Target, a DUF306 domain-containing protein from Tenacibaculum: MRYLILLFTISICFSCKSEPKYPHFLIGKWKRIDEDSTKTTFEVWNDDLSGMGYSLKDKDTIFKETLNITLIKGSPYFQVTGVNQEPTLFDITSLTEKSMVCKNEQNDFPKEISYRMEEGKLKAKVANEDFAIDFVFEKIH

Starting design, a 70-residue minibinder: MTEREEAERLLREALERLRAKGFSEEQLEEFRRAFIPLFNSPLVPFDPEIFERFYKTFLAKLARRRAAAQ

Here is the predicted structure of the unmutated complex.
Amino acid sequence: MRYLILLFTISICFSCKSEPKYPHFLIGKWKRIDEDSTKTTFEVWNDDLSGMGYSLKDKDTIFKETLNITLIKGSPYFQVTGVNQEPTLFDITSLTEKSMVCKNEQNDFPKEISYRMEEGKLKAKVANEDFAIDFVFEKIH
Amino acid sequence: MTEREEAERLLREALERLRAKGFSEEQLEEFRRAFIPLFNSPLVPFDPEIFERFYKTFLAKLARRRAAAQ
């Protein structure tokens, strides 16, 4: 009886997983596969967790932004530059080895950005209380 | 036509579509406030299909409110 209780307690403790500090699962070059053939969208994350999102139409860049995981007073934030007049910071509210959720309630759209790995694909969502846009990326290198 | 000009045209057309369906000017203003951020938002490339999806989503919300008020 006592041995079963102890084993059960130890099993529960081993199921707990510490959060990573940084979203290393994002590292790589990703091509969006859930868009029409008139555009090509990429999201690139470097080893230092700097990155870029951009879209091409007929070889022209029609959208470009700089992405970073930025430390402010020792805490990491998701930073987007090159869209709003000032850099936009999103609080990282959840981070696992395969997922990240970021929030900024002061931004009109999106207020939430999420990433997750599913079956080797990178899935992203940007949303506010009214609307959401989904992205599916495949790693290309 | 620039992407800003096209977005502004799509907004005008959406407002006309909502007005033709009998929604109030207050509801049209609610739509405008929610639509404008999509013109230049972090992580959102310009895409007319996104604007049409937004219109349909918002229309469905307004239509449900109208039905519930009856």

The site spans several target strands and adjoining loops. The binder's loop between helices 2 and 3 lies against target Phe63, Glu65, Val80, Phe109 and Ile133, while helix 3 covers target Phe131. All structures and binding changes here are computational predictions, unconfirmed by measurement. Mutations always refer to the binder, and each round is compared with the reference, the best design up to that point.

## Round 1: V44Y

Loop residue Val44 rests against target Phe109 and Ile133. After V44Y, the binder is predicted to bind more loosely. Tyrosine also reaches target Val126 and Phe135, but binder Asn40 and Pro42 lose contacts around target Val83, suggesting that the ring displaces the loop.

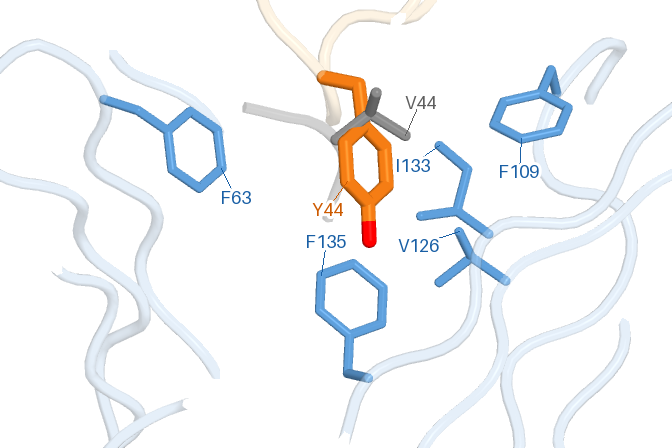
V44Y near target Phe109, Val126, Ile133 and Phe135, with the old side chain gray, the new one orange and target residues blue. Dashes in these pictures mark polar contacts in a single prediction; the discussion ignores those that don't recur across predictions.

## Round 2: F46W

Phe46, in the loop, only grazes target Lys39. The F46W mutant looks like an improvement in the model and becomes the reference. Trp46 hydrogen-bonds to Lys39 through its backbone, while binder Asn40 and Ser41 lose hydrogen bonds. These contacts do not readily explain the gain.

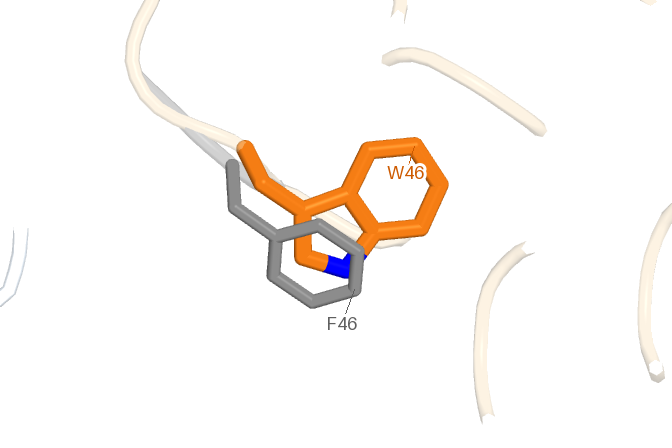
F46W, with no target residue close enough to draw.

## Round 3: L43R

Loop residue Leu43 contacts target Phe78, Ile113 and Val126, and its backbone hydrogen-bonds to target Glu65. Predicted binding strength for the L43R variant is lower than for the reference. Arginine forms salt bridges with target Glu43 and Glu65 but loses Phe78. In this background, the charge pairing may not repay the cost of removing water from the charges.

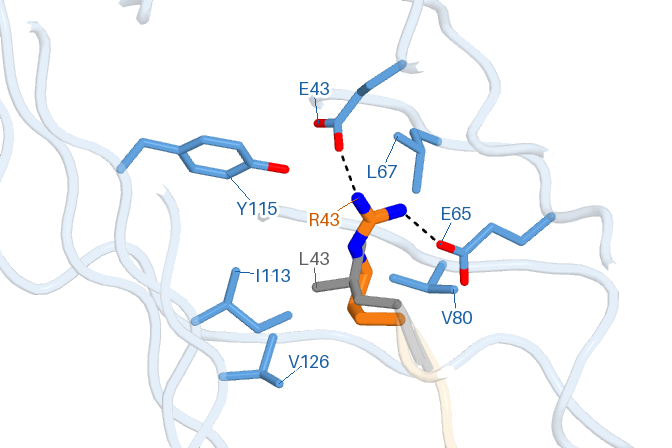
L43R among target Glu43, Glu65, Leu67, Val80, Ile113, Tyr115 and Val126.

## Round 4: E3N and S41V

Glu3 in helix 1 brushes target Ile62, and Ser41 in the loop lies against target Phe109. With E3N and S41V, computed association is strongly disfavored relative to the reference. Both positions keep their partners, but binder Pro42 leaves target Val80, Asn84 and Pro110. A branched valine may distort the loop, although neither mutation is tested alone.

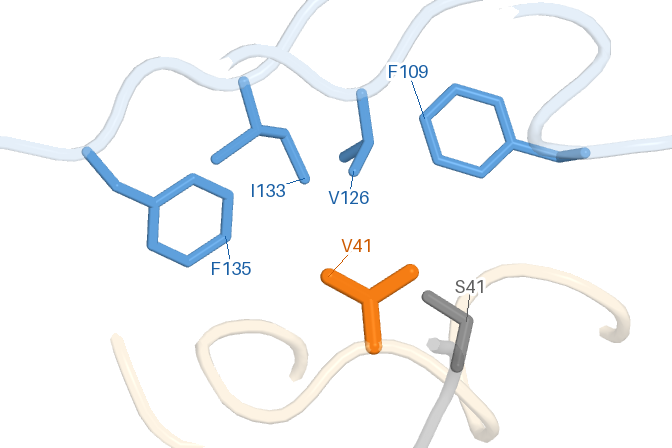
S41V near target Phe109 and Ile133, with the old binder overlaid on the new pose.

## Round 5: P42F and V44E

In the loop, Pro42 contacts target Val80, Asn84, Phe90 and Pro110, while Val44 meets target Phe109 and Ile133. Owing to P42F and V44E, the modelled complex weakens greatly. The binder shifts, Glu44 leaves valine's partners, and binder Leu43 loses its bond to target Glu65. A carboxylate probably suits this nonpolar patch poorly, and removing proline may also loosen the loop.

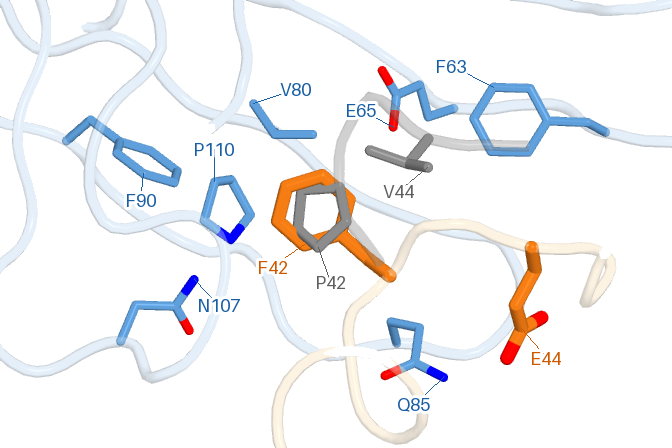
P42F and V44E near target Phe63, Glu65, Val80, Phe90 and Pro110.

## Round 6: P45F and R53V

Loop residue Pro45 sits on target Phe63, and Arg53 in helix 3 on target Phe131. After P45F and R53V, the binder is expected to bind more loosely. Both partners remain, but the pose changes and binder Pro42 slips off target Val80 and Pro110. Lost loop rigidity is one possible cause.

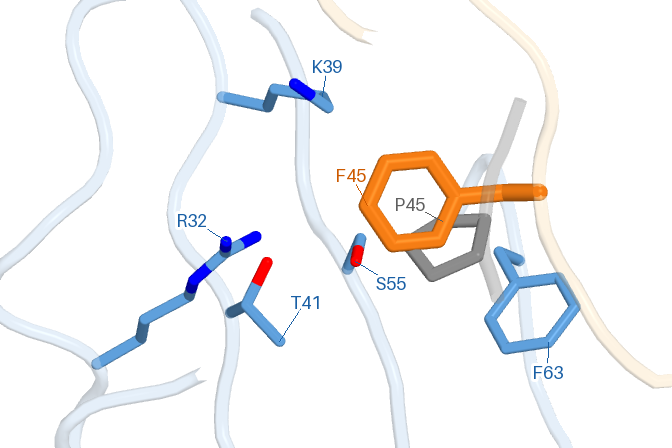
P45F near target Lys39, Ser55 and Phe63.

## Round 7: P37M and L43W

Pro37 in helix 2 touches target Asp108, while Leu43 meets target Glu65, Phe78, Ile113 and Val126. The P37M/L43W mutant looks like a predicted improvement, and both mutations enter the reference. Met37 adds target Phe109. In a shifted pose, Trp43 covers a different patch, including target Val80, Val83, Phe90, Phe109 and Pro110, and hydrogen-bonds to target Asn84. Greater nonpolar burial by either residue could account for the gain.

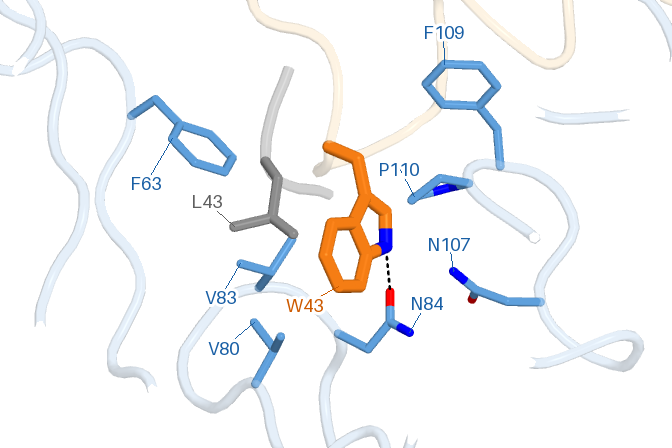
L43W near target Val80, Val83, Asn84, Phe109 and Pro110, with the old binder overlaid on the new pose.

## Round 8: T57I and K61Y

In helix 3, Thr57 skims target Asp130 and Phe131, and Lys61 forms a salt bridge with Asp130. Computed binding strength for the T57I/K61Y variant is far below that of the reference. Ile57 settles against Phe131, but Tyr61 finds no lasting partner. The missing charge pair is a plausible cause.

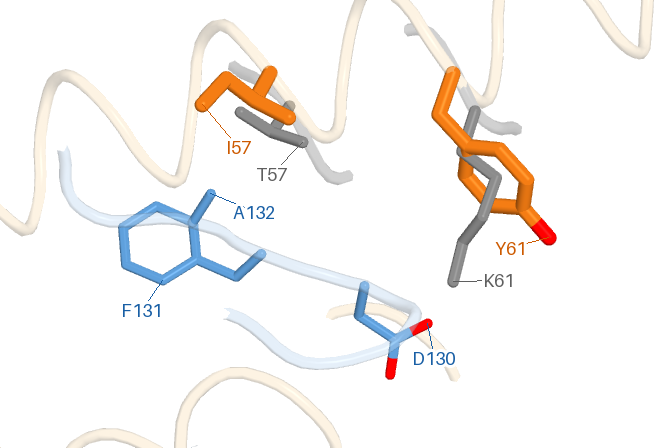
T57I and K61Y near target Asp130, Phe131 and Ala132.

## Round 9: P42L and R53L

Pro42 now touches target Val83, and Arg53 lies on target Phe131. For the binder carrying P42L and R53L, predicted association is heavily disfavored. Leu53 retains Phe131, but Leu42 has no stable contact, and binder Trp43 loses target Phe109 and its bond to Asn84. This again suggests that proline shapes the loop, though R53L may contribute.

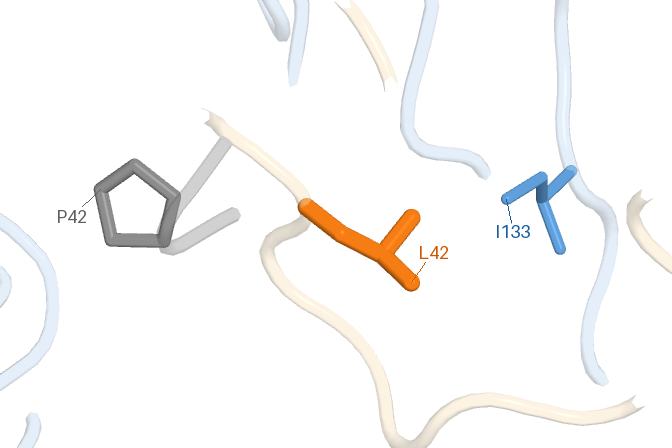
P42L near target Ile133, with the old binder overlaid on the new pose.

## Round 10: V44A and P45Y

Val44 contacts target Phe109, and Pro45 contacts target Ile62 and Phe63. Owing to V44A and P45Y, the modelled complex weakens sharply. Ala44 loses Phe109, while Tyr45 turns toward target Lys39 and hydrogen-bonds to target Arg32. The new polar contact apparently cannot replace the lost nonpolar packing.

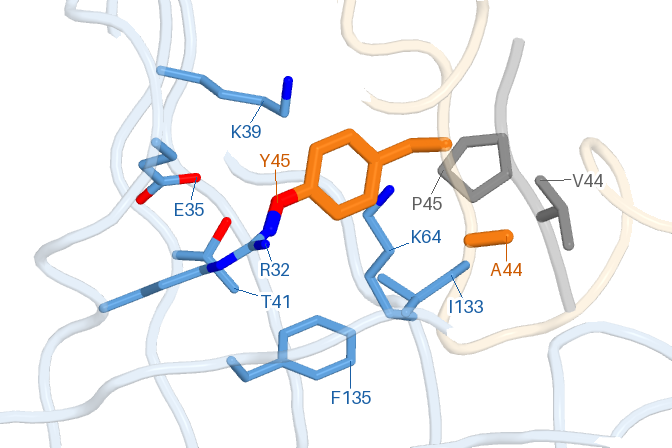
P45Y and V44A near target Arg32, Lys39, Lys64 and Ile133.

## Round 11: M37F and E49R

Met37 touches target Asp108 and Phe109, while Glu49 in helix 3 sits near the like-charged target Asp36. After M37F and E49R, the binder is predicted to bind far more loosely. No reliable arrangement of the complex emerges, so contacts cannot explain the loss. Reversing an apparently repulsive charge is not enough in this pairing.

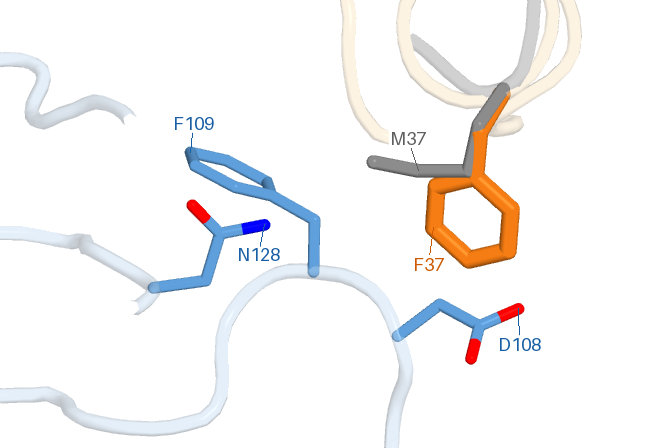
M37F near target Asp108, Phe109 and Asn128, with the variant overlaid on the earlier design's pose.

## Round 12: W43R and L59A

Trp43 covers the patch around target Val80 and Phe90, whereas Leu59 in helix 3 has no persistent target contact. The W43R/L59A mutant looks like an improvement in the model and becomes the reference.

The pose shifts, and Arg43 forms salt bridges with target Glu43 and Glu65, a backbone hydrogen bond to Glu65 and a hydrogen bond to target Tyr115. Its aliphatic stem lies along target Leu67, Val80, Ile113 and Val126. Binder Ser41 regains its bond to the backbone of target Phe109, and Ala59 stays off the interface. Arginine lowered predicted binding in round 3, so its value seems to depend on context, which now includes Met37 and Ala59.

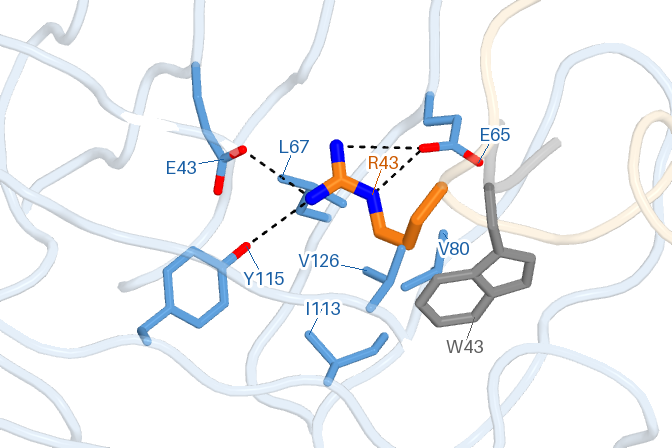
W43R among target Glu43, Glu65, Leu67, Ile113 and Tyr115, with the old binder overlaid on the new pose.

## Round 13: L38F and K61R

Leu38 in helix 2 touches target Phe109 and Phe131, and Lys61 pairs with target Asp130. Predicted binding strength for the L38F/K61R variant is lower than for the reference. Phe38 keeps both partners, but binder Met37 loses Phe109, and Arg61 does not sustain the salt bridge. Crowding by the ring or the changed geometry of the charge could be responsible.

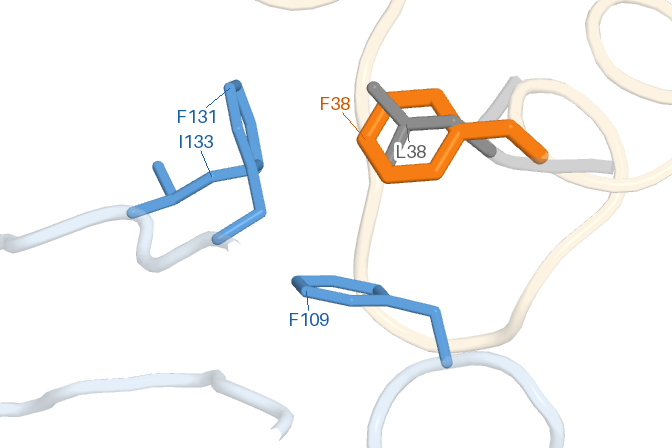
L38F near target Phe109, Phe131 and Ile133.

## Round 14: P45D and A59E

Pro45 rests on target Phe63, and Ala59 is away from the target. With P45D and A59E, computed association is disfavored relative to the reference. Asp45 keeps Phe63 and adds a salt bridge to target Lys39 and a hydrogen bond to target Ser55, while Glu59 makes no steady contact. Proline's rigidity may be worth more than these polar additions.

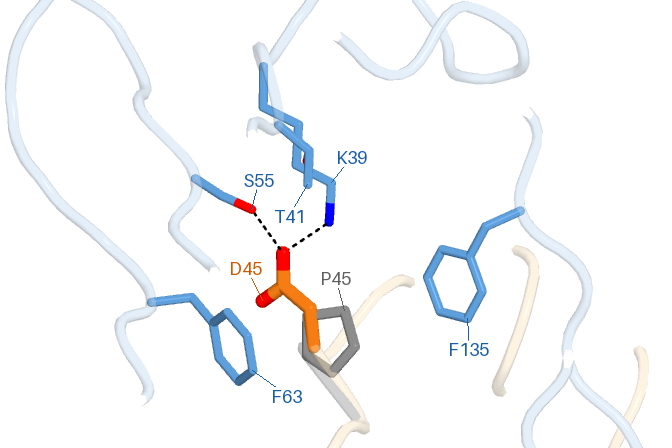
P45D near target Lys39, Ser55 and Phe63.

## Round 15: V44W and F54P

Val44 meets target Phe109 and Ile133, and Phe54 in helix 3 meets target Phe131. Owing to V44W and F54P, the predicted complex weakens greatly. The model cannot place the binder with confidence. Tryptophan may be too large here, as tyrosine seemed to be, and proline may disrupt the helix.

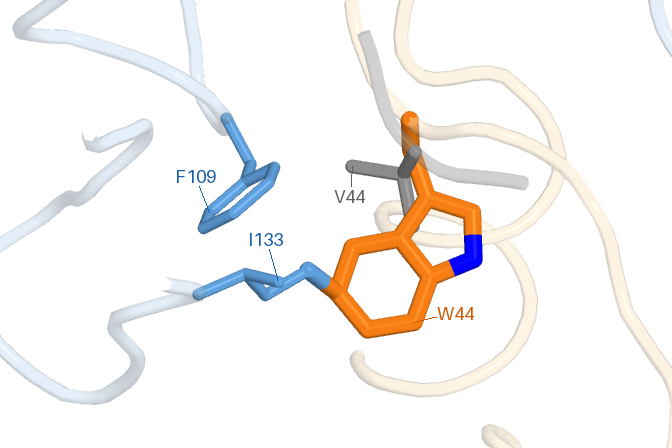
V44W near target Phe109 and Ile133.

## Round 16: R53Y and F54I

Arg53 and Phe54 both lie against target Phe131, and Arg53 also hydrogen-bonds to the backbone of target Ala132. After R53Y and F54I, the binder is expected to bind more loosely. Tyr53 keeps that bond but moves toward target Ile133. Ile54 still touches Phe131, whereas binder Ile50 no longer does. Thinner coverage of this aromatic ring probably underlies the decline.

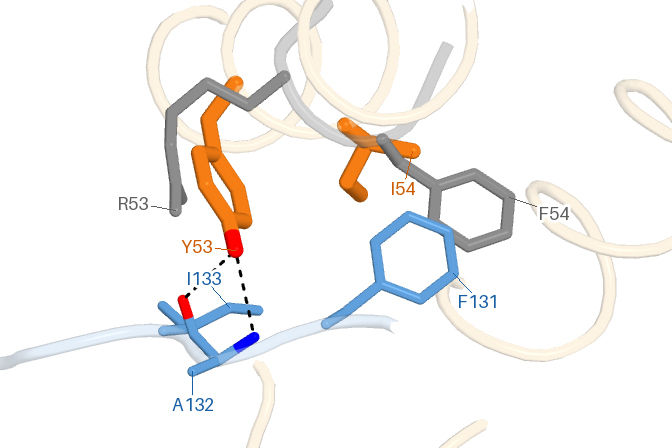
R53Y and F54I near target Phe131, Ala132 and Ile133.

## Round 17: R43L and P45T

Arg43 engages target Glu43, Glu65 and Tyr115, and Pro45 touches target Phe63. The R43L/P45T mutant looks like a large step backward in the model. Thr45 keeps Phe63, and Leu43 retains the backbone bond and most nonpolar contacts, but the salt bridges and Tyr115 bond disappear. These may matter in this background, although loss of proline confounds the comparison.

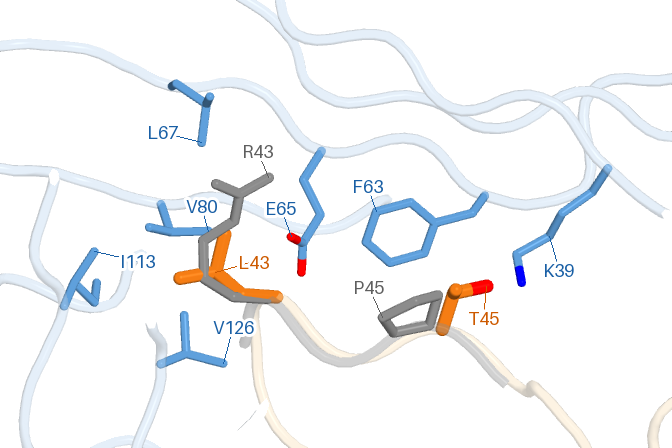
R43L and P45T near target Phe63, Glu65, Val80, Ile113 and Val126.

## Round 18: R43Q and D47V

Arg43 pairs with target Glu43 and Glu65, and loop residue Asp47 with target Lys39. Computed binding strength for the R43Q/D47V variant falls far below that of the reference. No dependable pose results. Neutral side chains cannot form these salt bridges, a likely cause that cannot be assigned to either mutation alone.

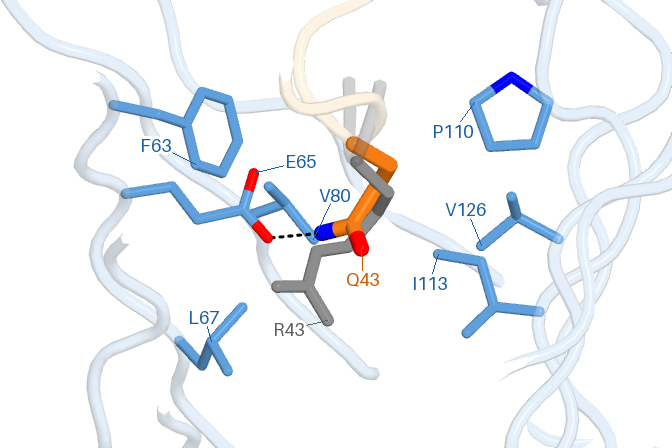
R43Q near target Glu65, Leu67, Val80, Ile113 and Val126.

## Round 19: R43Y

Arg43 spans the nonpolar surface at target Ile113 and Val126 and the neighboring glutamates. For the binder carrying R43Y, predicted association is strongly disfavored. The binder shifts, and Tyr43 contacts only target Val80, Val83 and Pro110. This single mutation isolates arginine's advantage over tyrosine here, probably because the ring neither preserves the polar network nor covers as much surface as tryptophan did.

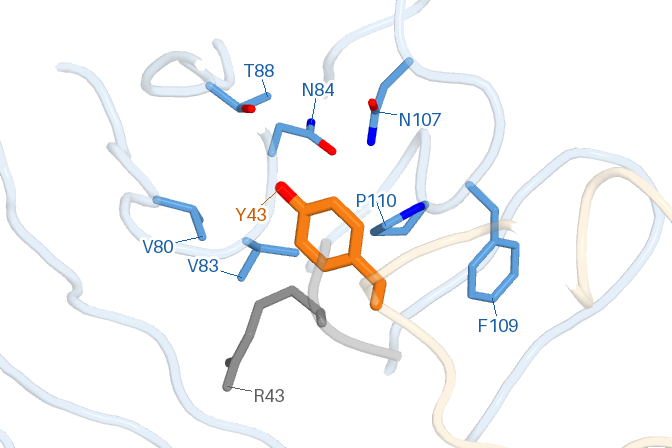
R43Y near target Val80, Val83, Asn84 and Pro110.

## What the target favors

The best design comes from round 12. It carries P37M, L43R, F46W and L59A, has a confidently modelled interface, and is predicted to bind far better than the starting design.

Final sequence: MTEREEAERLLREALERLRAKGFSEEQLEEFRRAFIMLFNSPRVPWDPEIFERFYKTFAAKLARRRAAAQ

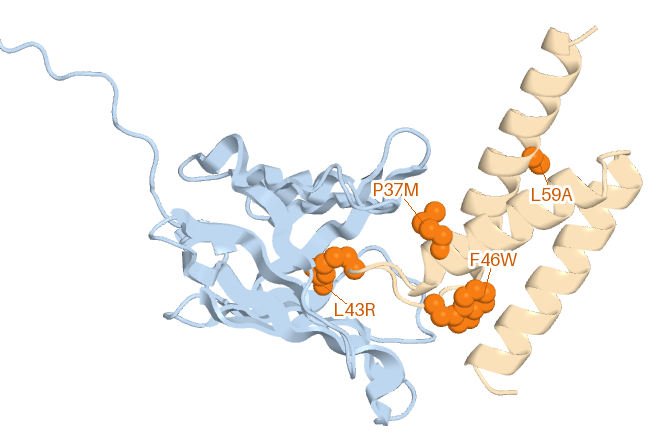
The final complex, with the target pale blue, the binder pale orange and side chains that differ from the start as orange spheres.

The predictions favor a compact binder loop, with Ser41 bonded to the backbone of target Phe109, prolines at 42 and 45, a modest nonpolar valine at 44 and tryptophan at 46. Alongside Met37 and Ala59, they favor arginine at 43, whose stem covers nonpolar surface while its charge reaches target Glu43 and Glu65.

Around this loop, the preferred design covers target Phe109 and Phe131 with binder Met37, Leu38, Ile50, Phe54 and the stem of Arg53. At the edges, binder Asp47 pairs with target Lys39, and binder Lys61 with target Asp130.

The predictions argue against replacing the loop prolines, placing bulky, tiny or charged side chains at 44, and giving up established salt bridges. Most of this evidence comes from paired mutations, so individual preferences remain inferences, and added contacts alone do not ensure better predicted binding.